User: The site on this YlxR domain-containing protein from Helicobacter is crowded with arginines and lysines, whose charged tips sit on long, greasy stems. How does a binder meet both kinds of chemistry?

The target is: MMGFLLRKTEIKIRMCVACRMRQPQKDLLRLKSFENQIMEFDGKGRSFYVCGNCLKNGEKKLLKAVSKIKNAPKDTKNIITWIKERSIA

The starting minibinder, of 89 residues, is: SYLLEIEILFSELVRLLPNQHNFLEIVEITIDAAIDDRVTKKNDLDSIRDDIEEILNDLKENGEVSDKQFKEGKKIIKKMVKKVFKLLN

Model: Its first helix touches Phe4 in a target loop. Its second lays acidic and nonpolar side chains across the target strands bearing Arg14, Met15 and Arg22, and its third faces target Arg20, Arg46 and Lys70. All structures and outcomes here are computed predictions, with no binding measurements behind them. Each trial mutates the working design, meaning the best binder sequence so far.

User: What comes of the first trial, with tryptophan in place of Asn22 and tyrosine in place of Ile29?

Model: This variant is expected to be a much weaker binder. In the second helix, Asn22 hydrogen-bonds to target Arg22, while Ile29 rests against target Ile13, Arg14 and Arg22. The variant cannot be placed reliably on the target. Two large rings may crowd this patch, though neither can be blamed individually.

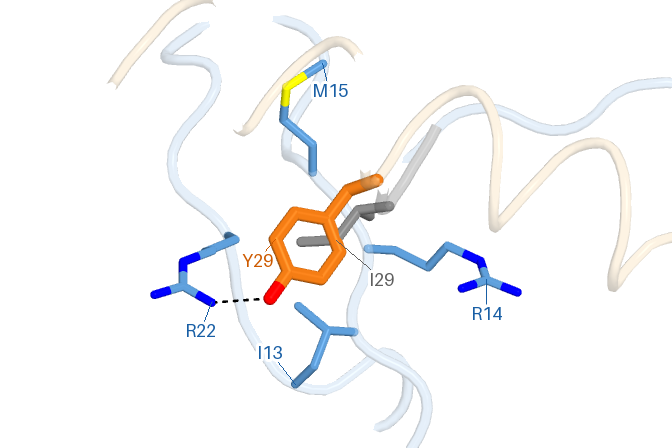
Tyrosine (orange) in place of binder Ile29 (gray), with target Ile13, Arg14, Met15 and Arg22 in blue. Dashes in these pictures mark polar contacts in a single prediction; only those that persist from model to model count as bonds in the text.

User: And glutamate in place of Ile29, with aspartate in place of Ile48?

Model: Together they are expected to reduce affinity. Both trade nonpolar contact for a salt bridge, Glu29 with target Arg22 and Asp48 with target Arg46. The binder shifts, and its Ile26 leaves target Met15. Charge pairing apparently fails to repay the lost packing.

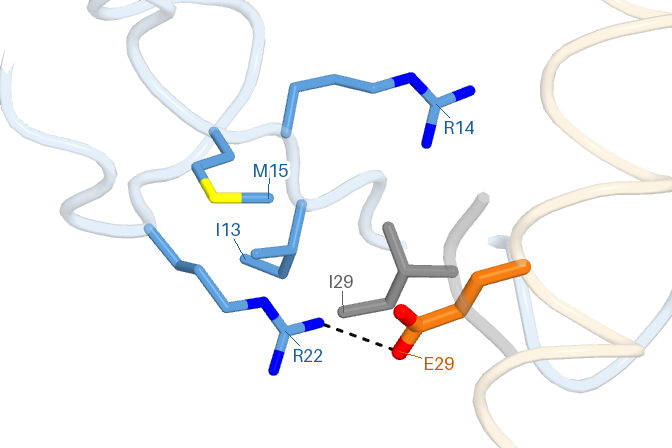
Glutamate in place of binder Ile29, with target Ile13, Arg14, Met15 and Arg22.

User: What about leucine in place of Asp37?

Model: That is predicted to be severely damaging. Asp37, in the second helix, forms salt bridges with target Arg14 and Arg30. With leucine, no dependable binding arrangement emerges, which suggests that the carboxylate helps anchor the binder.

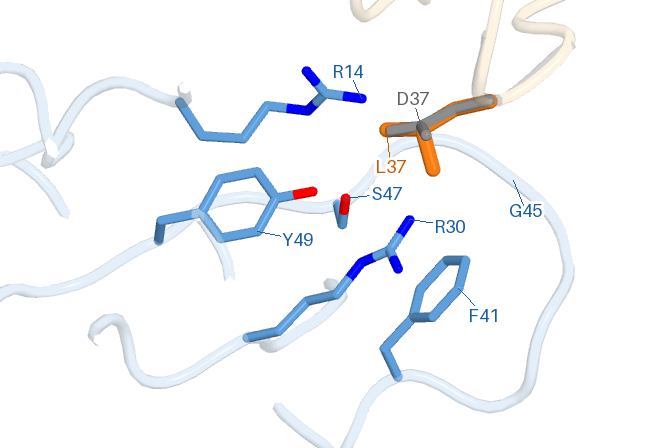
Leucine in place of binder Asp37, overlaid on the earlier pose, with target Arg14, Arg30, Phe41 and Ser47.

User: How does glutamate in place of Ala33 fare?

Model: It is expected to give a weaker binder. Either residue touches target Arg14, but glutamate forms no salt bridge there, and binder Asp37 loses its own bridge to that arginine. Binder Asp58 also parts from target Arg20. The added acid may disturb pairings already in place.

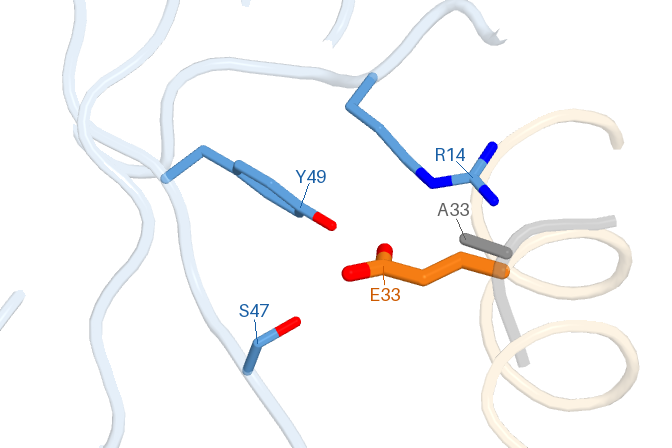
Glutamate in place of binder Ala33, with target Arg14, Ser47 and Tyr49.

User: What does glutamate in place of Asp58 do?

Model: It is expected to enhance affinity, and it enters the working design. This third-helix position keeps its salt bridge with target Arg20, while binder Asp36 gains packing against target Lys12. An extra methylene may let the acid reach the arginine more comfortably.

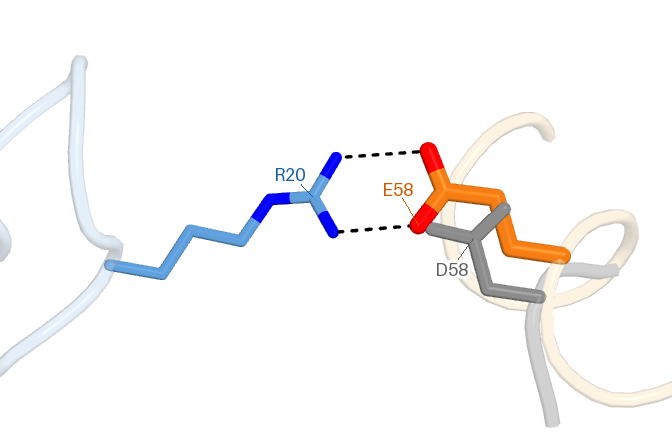
Glutamate in place of binder Asp58, with target Arg20.

User: And valine in place of Ile48?

Model: The mutation is predicted to be advantageous and is carried forward. Valine lies against target Arg46 as isoleucine does, although binder Ser47 loses its hydrogen bond to that arginine. A smaller nonpolar group may fit better, but the contacts alone do not explain the gain.

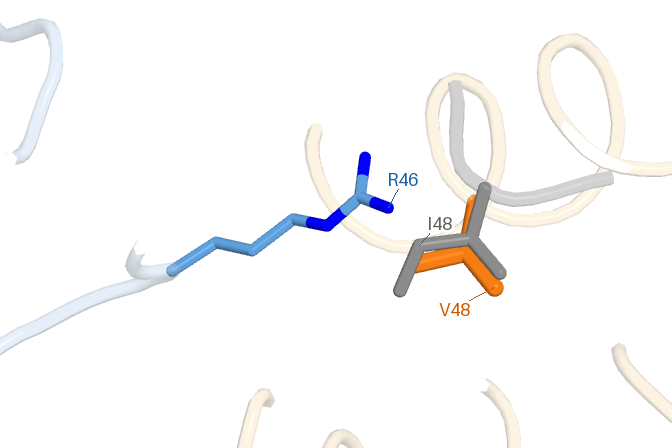
Valine in place of binder Ile48, with target Arg46.

User: What about tyrosine in place of Phe10, with alanine in place of Leu59?

Model: The pair is predicted to be tolerated, without benefit, so it is not kept. In the first helix, Phe10 touches target Met1 in the working design, whereas Tyr10 touches target Phe4. Position 59 has no consistent target partner with either side chain.

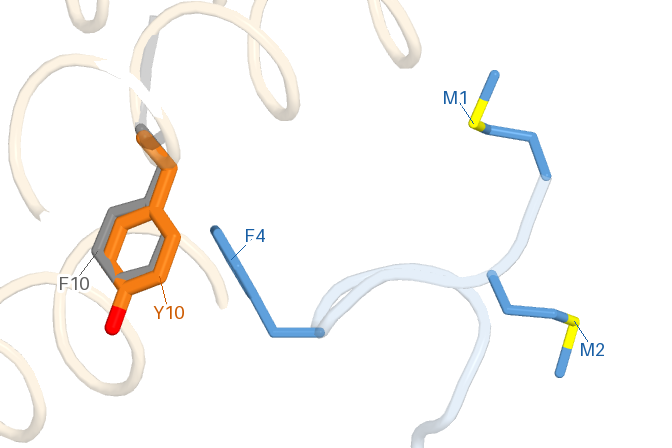
Tyrosine in place of binder Phe10, with target Met1, Met2 and Phe4.

User: How about glutamate in place of Asp32?

Model: Affinity is expected to stay about level, and aspartate remains. Asp32 only grazes target Arg14 in the working design. Glutamate leans on target Phe4, and binder Asp37 gains a hydrogen bond to target Tyr49, with no evident net benefit.

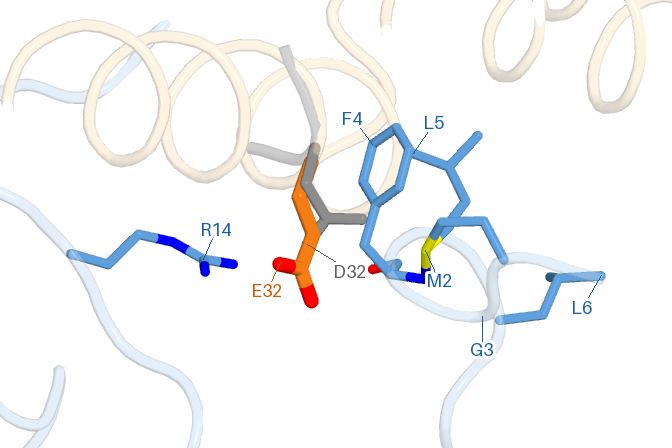
Glutamate in place of binder Asp32, with target Phe4, Leu5 and Arg14.

User: What happens with serine in place of Asn43?

Model: It is predicted to be neutral and is not adopted in this trial. Asn43, in the third helix, scarcely reaches target Lys70, while serine hydrogen-bonds to it. Such a bond may earn little because water competes for both partners.

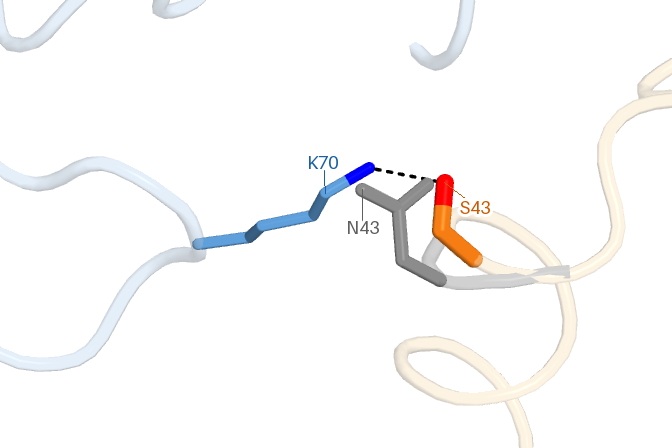
Serine in place of binder Asn43, with target Lys70.

User: And valine in place of Ala33?

Model: This is predicted to be tolerated, leaving the working design unchanged. Valine keeps the contact with target Arg14, amid gains and losses nearby. Compared with the glutamate result, this suggests that compact nonpolar residues suit the position.

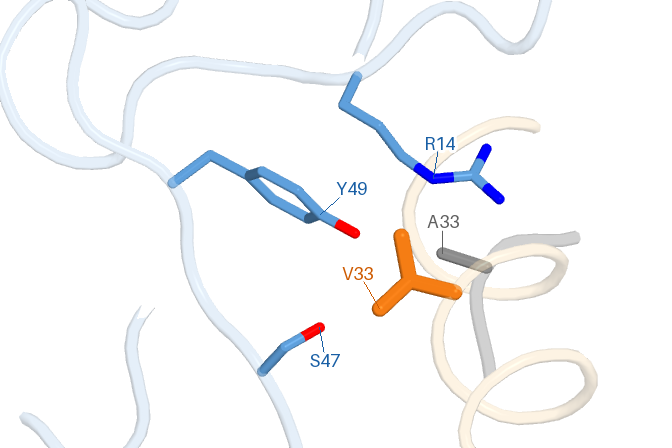
Valine in place of binder Ala33, with target Arg14, Ser47 and Tyr49.

User: What of serine in place of Asn43 together with histidine in place of Ile55?

Model: This variant is expected to be a stronger binder, and both mutations join the working design. Ser43 again hydrogen-bonds to target Lys70, and His55 takes over isoleucine's contact with target Arg20. Binder Glu7 gains contact with target Leu6, and binder Asp37 with target Phe41 and the Ser47 backbone. Since serine alone changes little, histidine or the combination probably accounts for the gain, perhaps because a flat ring sits well against arginine.

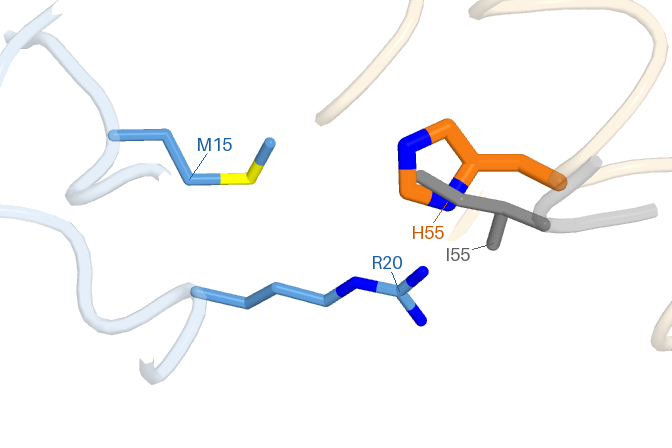
Histidine in place of binder Ile55, with target Met15 and Arg20.

User: How does valine in place of Leu4 do?

Model: No real change in affinity is expected, so leucine stays. Both side chains merely brush target Leu6. Binder Glu7 loses a hydrogen bond to that residue's backbone, apparently at little cost.

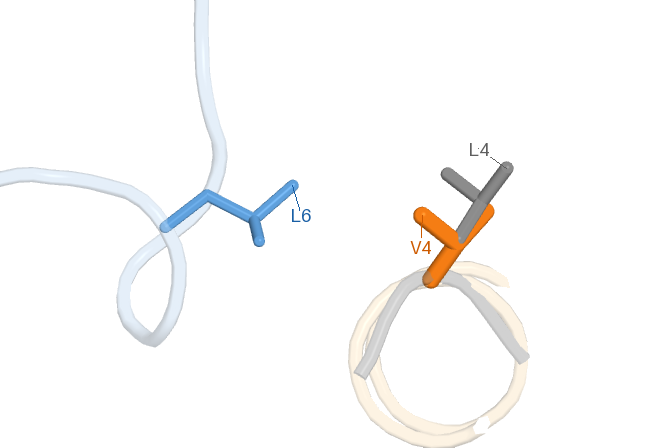
Valine in place of binder Leu4, with target Leu6.

User: What about proline in place of both Glu7 and Asp36?

Model: These mutations are predicted to be highly damaging. Glu7 hydrogen-bonds to the backbone of target Phe4, Leu5 and Leu6, and Asp36 pairs with target Lys12 and Arg14. The variant has no trustworthy docked position. Proline lacks both the charge and the amide hydrogen that a helix uses, so lost contacts or distorted helices could be responsible, at either site.

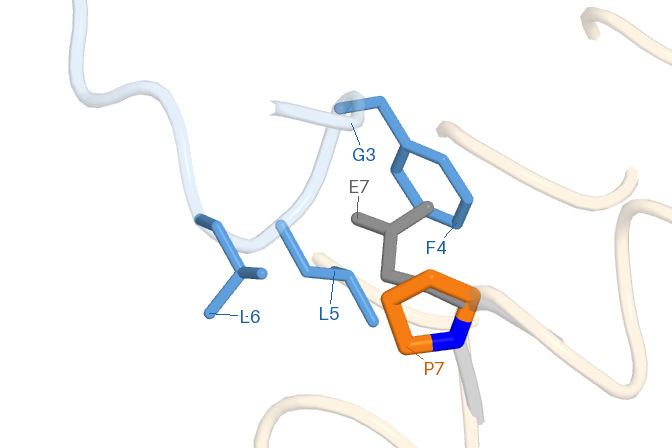
Proline in place of binder Glu7, overlaid on the earlier pose, with target Gly3, Phe4, Leu5 and Leu6.

User: And glutamate in place of Val39?

Model: That is expected to reduce affinity. Val39, in a binder loop, nestles against target Arg46, whereas glutamate only skims target Lys44, Gly45 and Arg46. Some first-helix contacts also disappear. Nonpolar contact seems more useful here than an opposite charge.

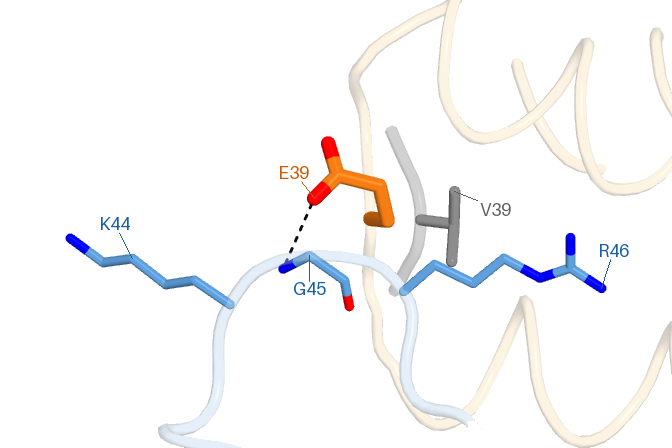
Glutamate in place of binder Val39, with target Lys44, Gly45 and Arg46.

User: What does methionine in place of Leu3 do?

Model: It is predicted to be tolerated but is not retained. Leu3 touches target Leu5 and Leu6, while methionine finds no lasting partner, and binder Ile6 and Glu7 lose some hold on the same target loop. Those contacts may contribute little.

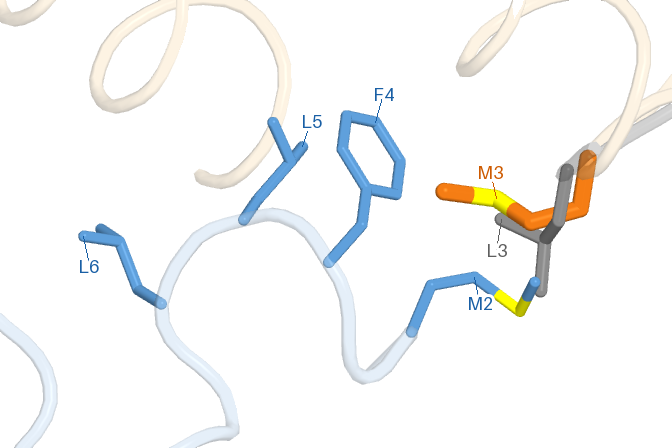
Methionine in place of binder Leu3, with target Met2, Phe4, Leu5 and Leu6.

User: How about glutamate in place of Ile29, with tyrosine in place of Glu58?

Model: A much weaker binder is expected. Glu29 still touches target Ile13 and forms a salt bridge with target Arg22, but lacks isoleucine's contact with target Arg14. Tyr58 gives up the bridge to target Arg20 and gains no stable replacement. Either loss could matter, and this trial cannot separate them.

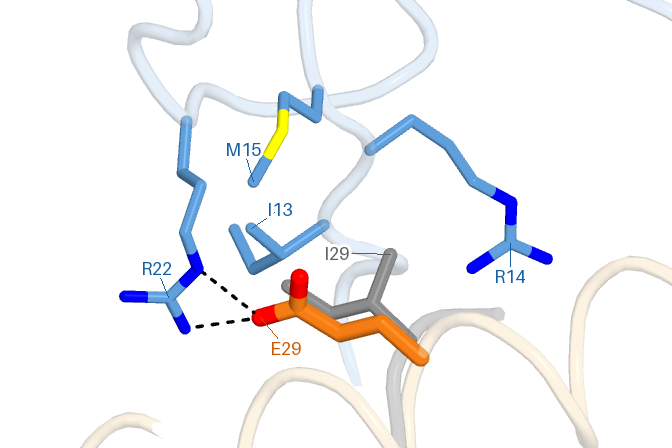
Glutamate in place of binder Ile29, with target Ile13, Arg14, Met15 and Arg22.

User: And glutamine in place of Ile26?

Model: It is expected to reduce affinity sharply. Both residues touch target Met15, but a polar amide is probably a poor partner for methionine. Elsewhere, binder Asp37 loses its contacts with target Phe41 and the Ser47 backbone.

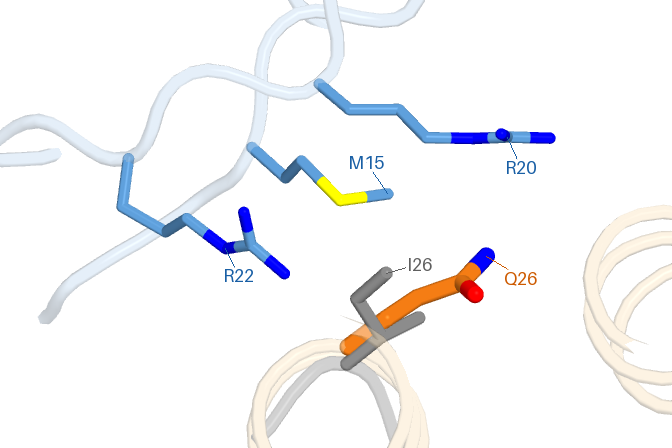
Glutamine in place of binder Ile26, with target Met15, Arg20 and Arg22.

User: What about aspartate in place of Asn22, with alanine in place of Ile26?

Model: The combination is predicted to be damaging. Where Asn22 offers target Arg22 a hydrogen bond, Asp22 makes a salt bridge and a backbone hydrogen bond. Ala26 still touches target Met15, while binder Glu7 loses several loop contacts. Alanine may cover the methionine too sparsely, though neither mutation is tested alone.

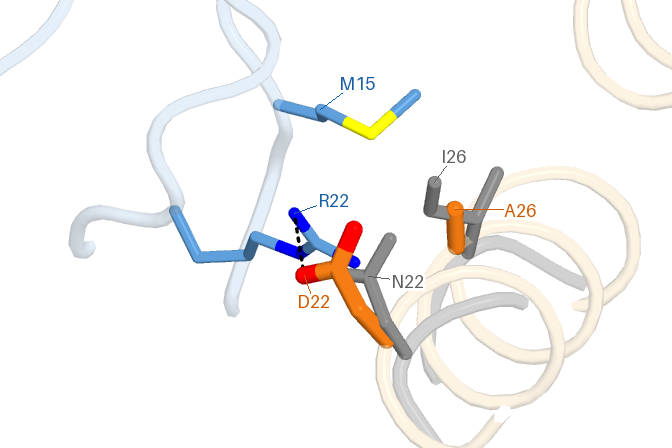
Alanine in place of binder Ile26 and aspartate in place of binder Asn22, with target Met15 and Arg22.

User: How does aspartate in place of Glu7 fare?

Model: Predicted affinity is essentially unchanged, and glutamate stays. The shorter acid hardly reaches target Gly3 and Phe4 and lacks glutamate's hydrogen bonds to the loop backbone. Those bonds may be dispensable, or offset by new contacts from binder Ile6 to target Phe4 and binder Glu28 to target Arg7.

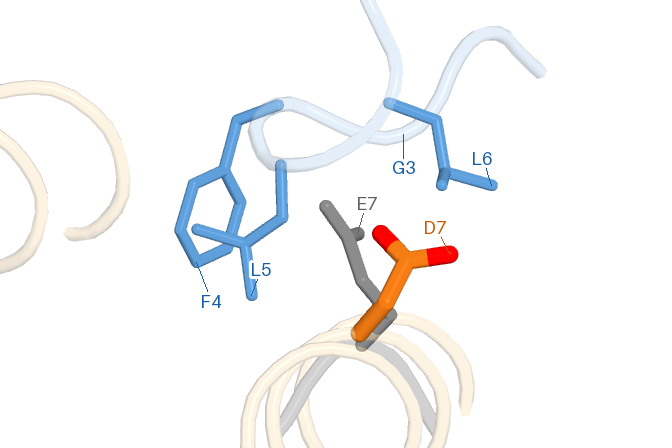
Aspartate in place of binder Glu7, with target Gly3, Phe4, Leu5 and Leu6.

User: Which design comes out best overall?

Model: The one with serine in place of Asn43, valine in place of Ile48, histidine in place of Ile55 and glutamate in place of Asp58. It is expected to be a far stronger binder than the starting design, and its interface is predicted with confidence.

Its sequence is: SYLLEIEILFSELVRLLPNQHNFLEIVEITIDAAIDDRVTKKSDLDSVRDDIEEHLNELKENGEVSDKQFKEGKKIIKKMVKKVFKLLN

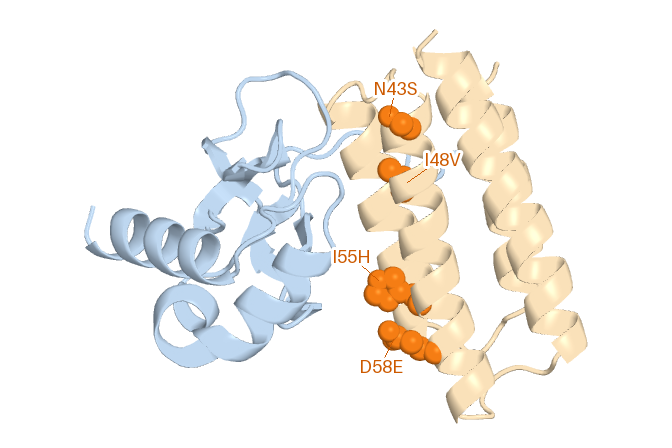
The whole final complex, with the target pale blue, the binder pale orange and side chains that differ from the start as orange spheres.

User: So what does this target want from a binder?

Model: The predictions favor well-placed acids around nonpolar contacts on the second and third helices. Binder Asp37 near target Arg30 and binder Glu58 against target Arg20 have the clearest support among the acids. Binder Asp36 and Asp51 also form salt bridges, though neither is tested alone.

For packing, they favor isoleucine at 26 against target Met15, probably isoleucine at 29 across the target strands, alanine or valine at 33 beside target Arg14, and valines at 39 and 48 against target Arg46. Histidine at 55 is favored alongside serine at 43, while the first helix accepts conservative changes.

They disfavor removing the charge at 37 or making 26 polar and, on the evidence of paired mutations, prolines in the helices or bulky rings at 22 and 29. Despite the target's positive charge, they favor keeping nonpolar side chains that already lie against an arginine over exchanging them for acids.